# Side-chain swaps in a nanobody against a Corynebacterium DUF4259 domain-containing protein

Target sequence: MGFWDVGPFDNSAALELVEDLRAGRFSLDVFRFRCAGSAAPDADDAAVVIALNALLTRPEERPAGIGEAELAEIDTAFNRSWLRKQAREILDAEHSSLYAHWEATGEAEEWVRATRGLTRILR

Starting nanobody, numbered sequentially along the chain: QVQLVESGGGLVQPGGSLRLSCAASGSVSSIYPMGWYRQAPGEQRESVASMINNGLALYADSVKGRFTISRDNAKNTVALQMNSLKPEDTAVYYCHADVDLNGEDEDYWGQGTQVTVSS

The two are predicted to dock like this:
């Protein structure tokens, strides 16, 4: 679907993730297995990674219906580490379709600034 | 540093079997998924099988029912039993592990082991 701004939930893939989390349909292990086979995730998969990082790092900004119960299986040390690594890969201009998208719109610098804070280790 | 060493590749006839093994060496302080990926010439690397933290095995649709992944956590090894091999299974098979090193995640790949299925 589409992207309408640089924020972690400003796209169709992130909103679909939120609905899947509310319904208990999302499995990070299955998602990770699918993504790890690709050298560069597509823009929709990249958007999901960024949204998951945002859900874990900014609990006060979680969409309605997403609490600790919905994130319990995702919120582990290992999964956080994997998600941070993927977000860093997504910010790598050489391999990221999502980076290329934002470069084409002239918004890459704004997007990088908004996204980089989500890749840091949580306190 | 972590090193991954694969073994068990080779040449086999269609319908045959092979068993790949991968051992992780070095300091390992966290539970890791370990798995197998493959790449045929001119193609993208693809997921084959992965063993995740809770012992759940994930498989690519193309190998379900033919391949079995197992892990020995005491030895930090993962094995891939490949049965009913087909020519399209021909590829370099890579072991992969994701490691948390001093608060930073790092992924490691083995050097690859060739599997060739040919009559």
């Amino acid at each position: 679907m589409g992207f309408w701004d640089v924020g972690p939930f400003d796209n169709s893939a992130a909103l679909e993730l939120v609905e899947d989390l509310r319904a208990g349909r999302f499995s990070l292990d299955v998602f990770r297995f699918r993504c790890a086979g690709s050298a560069a995730p597509d823009a929709d998969d990249a958007a999901v990674v960024i949204a998951l990082n945002a859900l874990l790092t900014r609990p006060e900004e979680r969409p309605a219906g997403i609490g600790e119960a919905e994130l319990a299986e995702i919120d582990t040390a290992f999964n956080r580490s994997w998600l941070r690594k993927q977000a860093r890969e997504i910010l790598d201009a050489e391999h990221s379709s999502l980076y290329a998208h934002w470069e084409a719109t002239g918004e890459a610098e704004e997007w990088v600034r908004a996204t980089r804070g989500l890749t840091r280790i949580l306190r | 540093q972590v090193q991954l060493v694969e073994s068990g590749g080779g040449l086999v006839q269609p319908g045959g079997s092979l068993r790949l093994s991968c051992a992780a060496s070095g300091s390992v302080s966290s539970i890791y998924p370990m798995g197998w990926y493959r790449q045929a010439p001119g193609e993208q690397r693809e997921s084959v099988a992965s063993m995740i933290n809770n012992g759940l095995a994930l498989y690519a649709d193309s190998v379900k029912g033919r391949f079995t992944i197992s892990r020995d956590n005491a030895k930090n090894t993962v094995a891939l039993q490949m049965n009913s091999l087909k020519p399209e299974d021909t590829a370099v098979y890579y072991c992969h592990a994701d490691v948390d090193l001093n608060g930073e995640d790092e992924d490691y790949w083995g050097q690859g082991t060739q599997v060739t299925v040919s009559s």

All structures and binding effects here are computed, and none is measured.

## The binder's three CDR loops

The first mutant, with glycine in place of Pro33, isoleucine in place of Leu58 and tryptophan in place of Glu104, shows a predicted affinity loss. The swaps fall in CDR1, CDR2 and CDR3, respectively. Neither design docks reliably, so contacts cannot explain the loss. The starting design remains the parent, the best design so far.

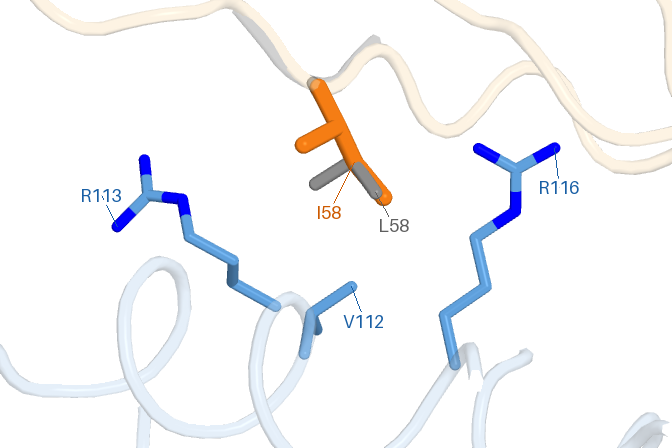
Isoleucine in place of Leu58, with the old binder laid onto the new pose, the old side chain gray, the new one orange, and target Val112, Arg113 and Arg116 blue. Only one of the repeated predictions is pictured each time, with dashes for its possible hydrogen bonds; the description keeps to bonds found in a majority of the models.

With glutamate in place of Leu58 and leucine in place of Asp100, the binder is expected to bind more loosely. CDR2 gains a negative charge and CDR3 loses one, but the binding position stays uncertain.

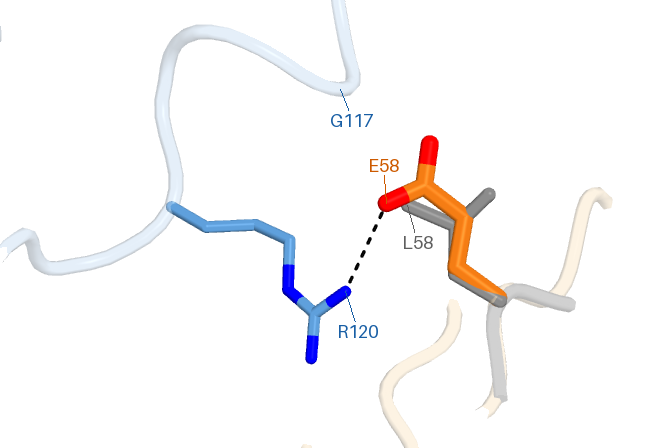
Glutamate in place of Leu58 near target Gly117 and Arg120, with the old binder laid onto the new pose.

Computed for tyrosine in place of Ile52 and isoleucine in place of Tyr59: weaker binding to the target. An aromatic and a branched side chain trade places in CDR2, again without a dependable model of the complex.

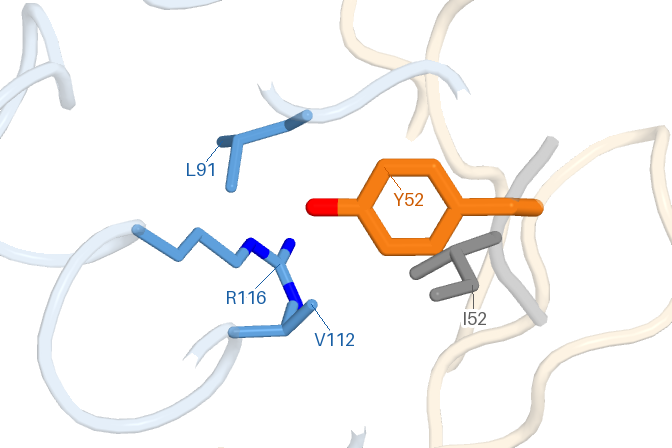
Tyrosine in place of Ile52 near target Leu91, Val112 and Arg116, with the old binder laid onto the new pose.

The mutant with isoleucine in place of Tyr32 and proline in place of Asp100 loses predicted affinity. CDR1 gives up a ring, and proline restricts the CDR3 backbone. No trustworthy contacts show which matters.

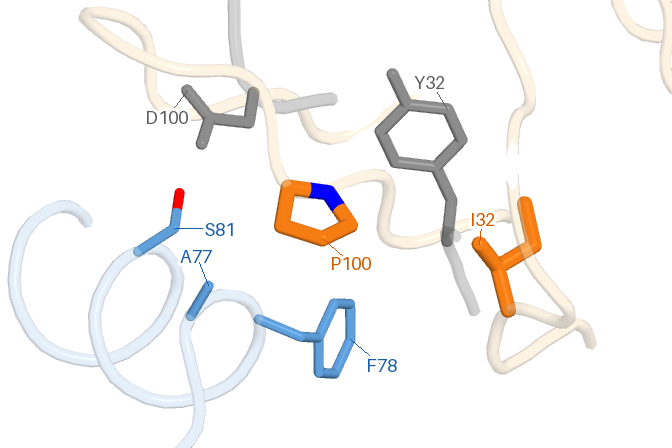
Proline in place of Asp100 and isoleucine in place of Tyr32, with target Ala77, Phe78 and Ser81.

With valine in place of Ile31, tryptophan in place of Tyr32 and tyrosine in place of Pro33, the binder is predicted to hold more loosely. The added aromatic bulk in CDR1 does not settle it onto a site.

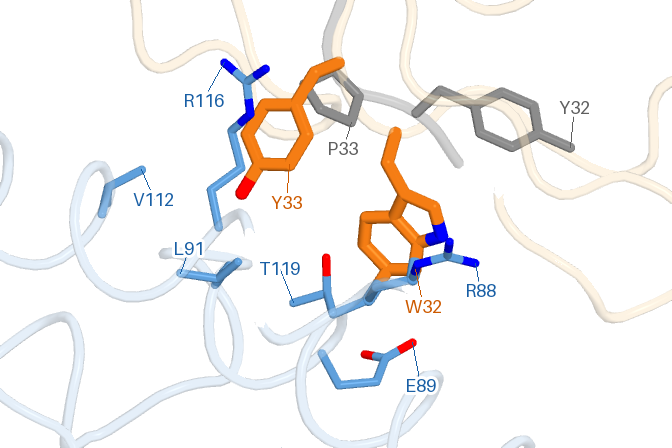
Tryptophan in place of Tyr32 and tyrosine in place of Pro33 near target Arg88, Leu91 and Arg116, with the old binder laid onto the new pose.

Computed for isoleucine in place of Asp105: much tighter binding to the target. A well-defined complex appears, with this CDR3 residue resting against Phe78, Ser81 and Trp82 on a target helix. Burying aspartate's charge beside two aromatic rings is costly, so nonpolar isoleucine probably suits the patch far better. This mutant becomes the parent.

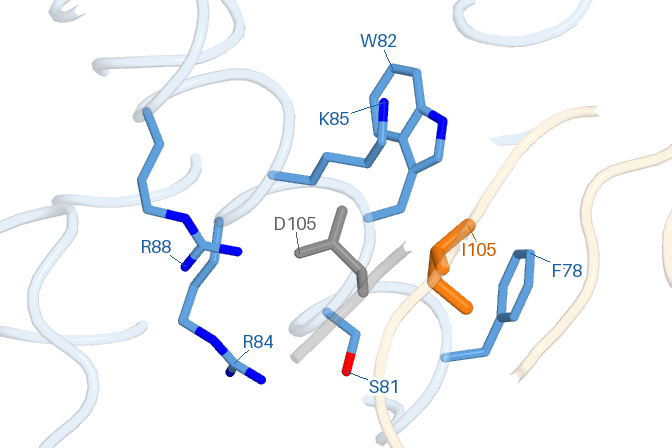
Isoleucine in place of Asp105, with target Phe78, Ser81, Trp82 and Lys85.

## The binder's loops and the target helices

The mutant with phenylalanine in place of Ile52 shows a predicted affinity loss. Both side chains lie against target Asp29, so the contacts offer no clear cause. The larger, flat ring may fit this part of CDR2 less well. Ile52 stays.

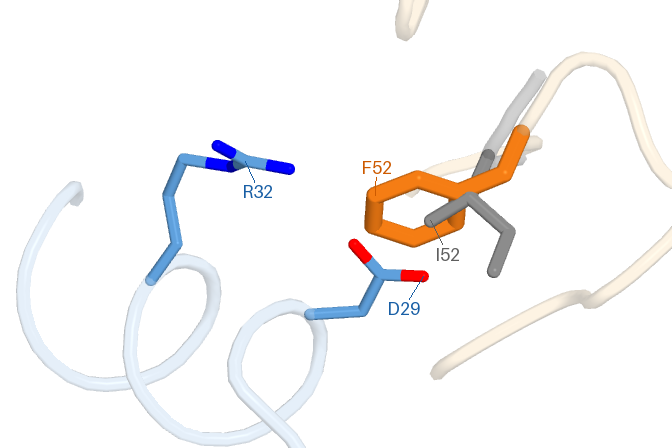
Phenylalanine in place of Ile52, with target Asp29 and Arg32.

With methionine in place of Ile52 and aspartate in place of Ile105, the binder is expected to bind far more loosely. The parent sets Ile52 against target Asp29 and Ile105 against the aromatic patch, whereas the mutant cannot be placed reliably. Methionine may contribute, but the earlier single swap at 105 points to the restored aspartate.

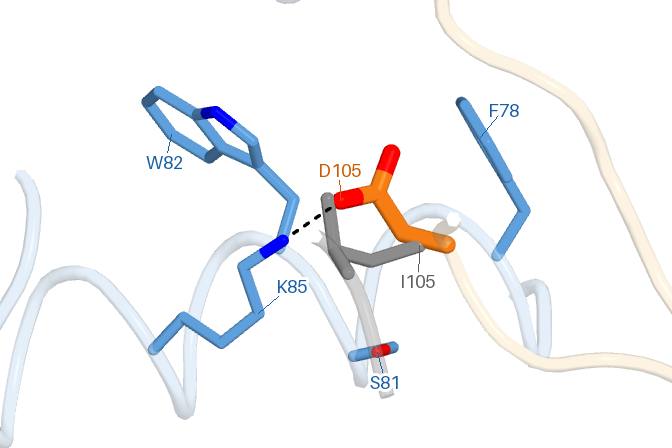
Aspartate in place of Ile105, with target Phe78, Ser81, Trp82 and Lys85.

Computed for tyrosine in place of Asp107: weaker binding to the target. The CDR3 aspartate forms a salt bridge with target Lys85. Tyrosine instead leans on that lysine and hydrogen-bonds to target Gln86, while binder Leu58 loses contact with target Asp29. The new contacts apparently do not repay the lost charge pair, and Asp107 stays.

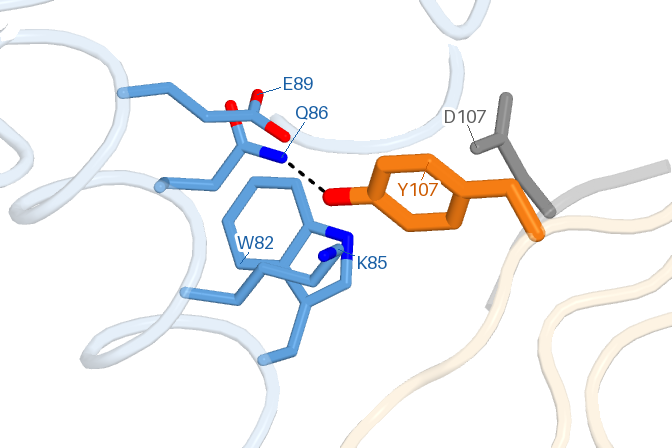
Tyrosine in place of Asp107, with target Trp82, Lys85, Gln86 and Glu89.

The mutant with asparagine in place of Ser30 has about the same predicted affinity as the parent. Neither CDR1 residue keeps steady contact with the target, which probably explains the tolerance. Binder Gly103 gains a backbone hydrogen bond to target Arg84 without evident benefit. The swap is not kept.

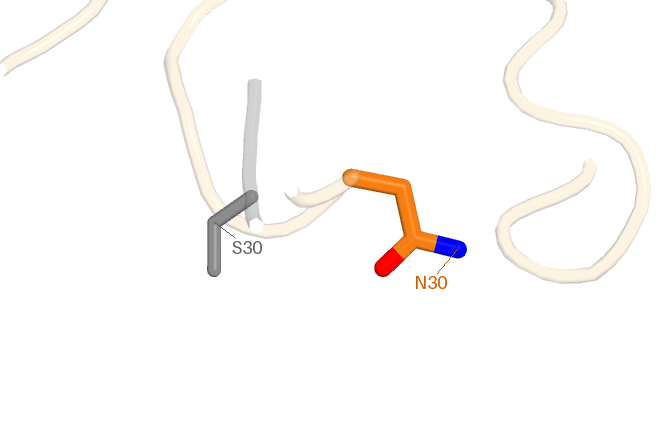
Asparagine in place of Ser30, with the old binder laid onto the new pose and no target residue close enough to draw.

With threonine in place of Ile52, methionine in place of Tyr59 and glutamate in place of Asp98, the binder is predicted to bind more loosely. Threonine only grazes target Asp29, where isoleucine sits snugly, although binder Leu56 picks up contact there. Position 59 just brushes target Phe33 either way. In CDR3, Glu98 keeps aspartate's contact with target Phe78 and adds a hydrogen bond to target Trp82. Thinner packing at 52 is a plausible cause, but no swap is isolated, and all three are dropped.

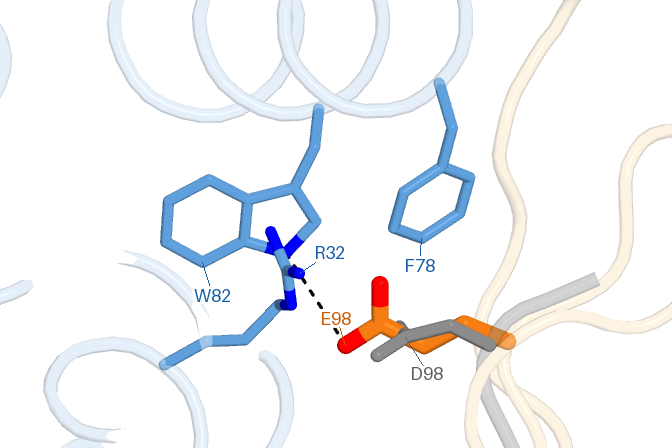
Glutamate in place of Asp98, with target Arg32, Phe78 and Trp82.

## The surfaces around target Phe33 and Ser81

Computed for tyrosine in place of Leu58 and tryptophan in place of Glu104: much weaker binding to the target. In the parent, Leu58 nestles against target Asp29, Val30 and Phe33, and Glu104 forms a salt bridge with target Arg88. The mutant has no dependable binding mode. Crowding at 58, the lost charge at 104, or both could be responsible. The parent stands.

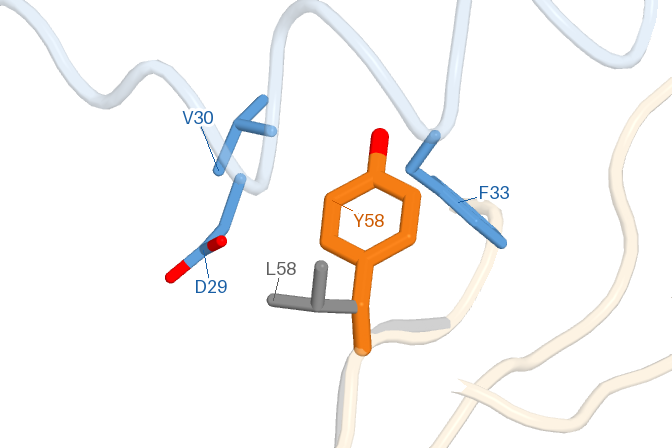
Tyrosine in place of Leu58 near target Asp29, Val30 and Phe33, with the mutant laid onto the parent's pose.

The mutant with aspartate in place of Asn53, glutamate in place of Asp98 and tyrosine in place of Ile105 gains predicted affinity. Position 53 in CDR2 makes no lasting target contact in either form. Position 98 trades contact with target Phe78 for a salt bridge with target Arg32, plausibly helped by glutamate's longer reach. Tyr105 still covers target Phe78, Ser81 and Trp82, and adds backbone hydrogen bonds to target Ser81 and Lys85.

Neighboring contacts shift too. Binder Asp100 meets target Phe78, binder Glu104 hydrogen-bonds to target Ser81, and binder Glu106 takes over from Asp107 in the salt bridge with target Lys85. Binder Pro33 and Leu58 let go of target Phe78 and Asp29, respectively. The gain may reflect a better seating of CDR3 as a whole, and no one swap can claim it. This mutant becomes the parent.

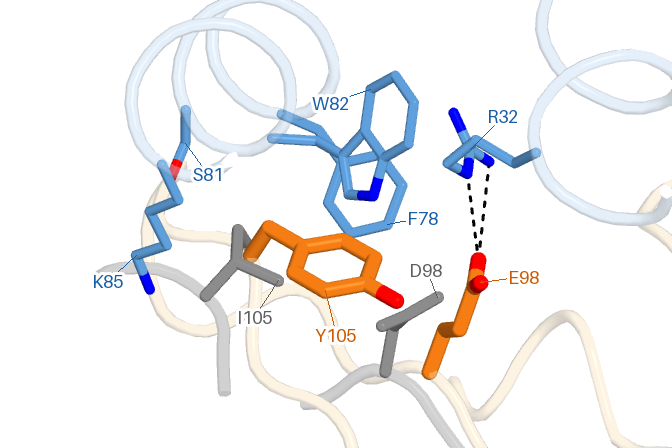
Tyrosine in place of Ile105 and glutamate in place of Asp98, with target Arg32, Phe78, Ser81, Trp82 and Lys85.

With phenylalanine in place of Leu58, tryptophan in place of Glu98 and glutamate in place of Val99, the binder is expected to hold more loosely. Phe58 adds target Asp29 to leucine's contacts with Val30 and Phe33. Trp98 lies against target Phe78, Trp82 and Lys85 but gives up the salt bridge with Arg32, and Glu99 loses valine's light touch on target Phe78.

Binder Pro33 regains target Phe78, while binder Asp100, Glu104 and Tyr105 lose their contacts with target Phe78, Ser81 and Trp82, respectively. The bulky tryptophan may displace its CDR3 neighbors, though the three swaps cannot be separated. None is kept.

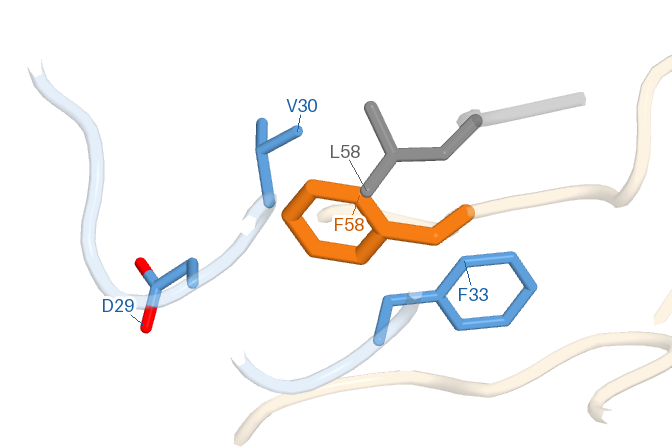
Phenylalanine in place of Leu58, with target Asp29, Val30 and Phe33.

Computed for alanine in place of Pro33 and aspartate in place of Glu104: tighter binding to the target. The shorter acid at 104 keeps the hydrogen bond to target Ser81 and moves its salt bridge from target Arg84 to Lys85. Binder Pro33 only skims target Arg32, and alanine makes no steady contact. Next door, however, binder Tyr32 now rests on target Asp29 and Phe78 and hydrogen-bonds to Asp29. Framework Arg45 loses contact with target Gly37. Removing proline may free CDR1 to settle, or the new charge pairing may be the cause. Both swaps are kept.

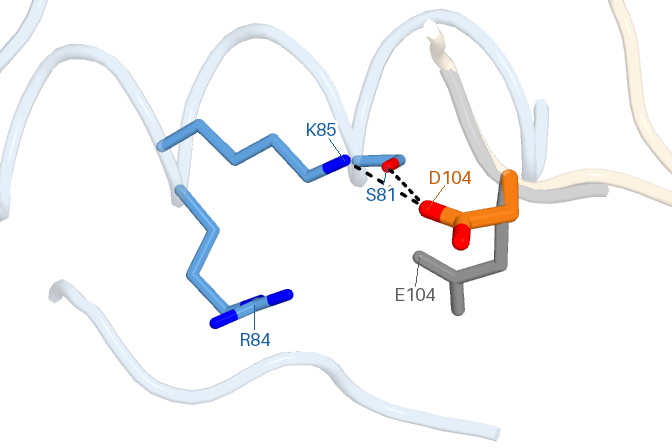
Aspartate in place of Glu104, with target Ser81, Arg84 and Lys85.

## The whole interface

This last mutant is the best design overall, with far stronger predicted binding than the start. It carries Ala33, Asp53, Glu98, Asp104 and Tyr105, and its interface is modelled with confidence.

Final nanobody: QVQLVESGGGLVQPGGSLRLSCAASGSVSSIYAMGWYRQAPGEQRESVASMIDNGLALYADSVKGRFTISRDNAKNTVALQMNSLKPEDTAVYYCHAEVDLNGDYEDYWGQGTQVTVSS

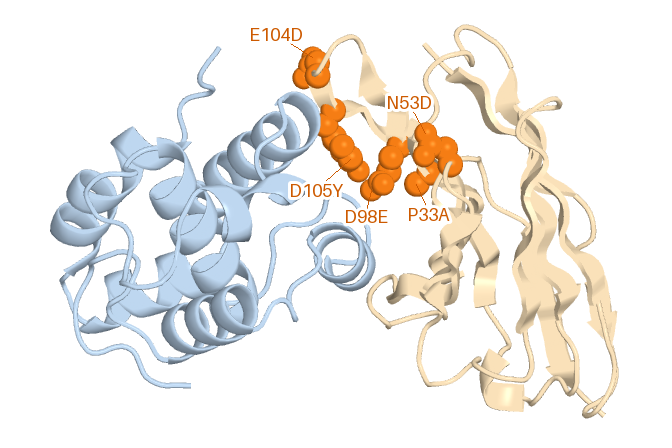
The whole final complex, with the target pale blue, the binder pale orange and side chains that differ from the start as orange spheres.

The predictions favor, above all, a large uncharged side chain at binder position 105, isoleucine or tyrosine, against target Phe78, Ser81 and Trp82. Around it they favor CDR3 acids that reach the target's positive charges: Glu98 for Arg32, and Asp104 and Glu106 for Lys85. Binder Asp100 and the Gly103 backbone also engage target Phe78.

On the target helix bearing Asp29, Val30 and Phe33, they favor the binder's medium-sized aliphatic Ile52 and Leu58, along with Tyr32, whose ring and hydrogen bonding help it span both helices. Framework Tyr37, Ser47, Ser50 and Trp109 extend the contact across target Phe33, Ala36 and Gly37.

The predictions argue against aspartate at binder position 105, phenylalanine at 52, and leaving target Lys85 without an acidic partner. Aromatic rings at binder positions 58, 98 and 104 also look unfavorable, though that evidence comes only from combined swaps.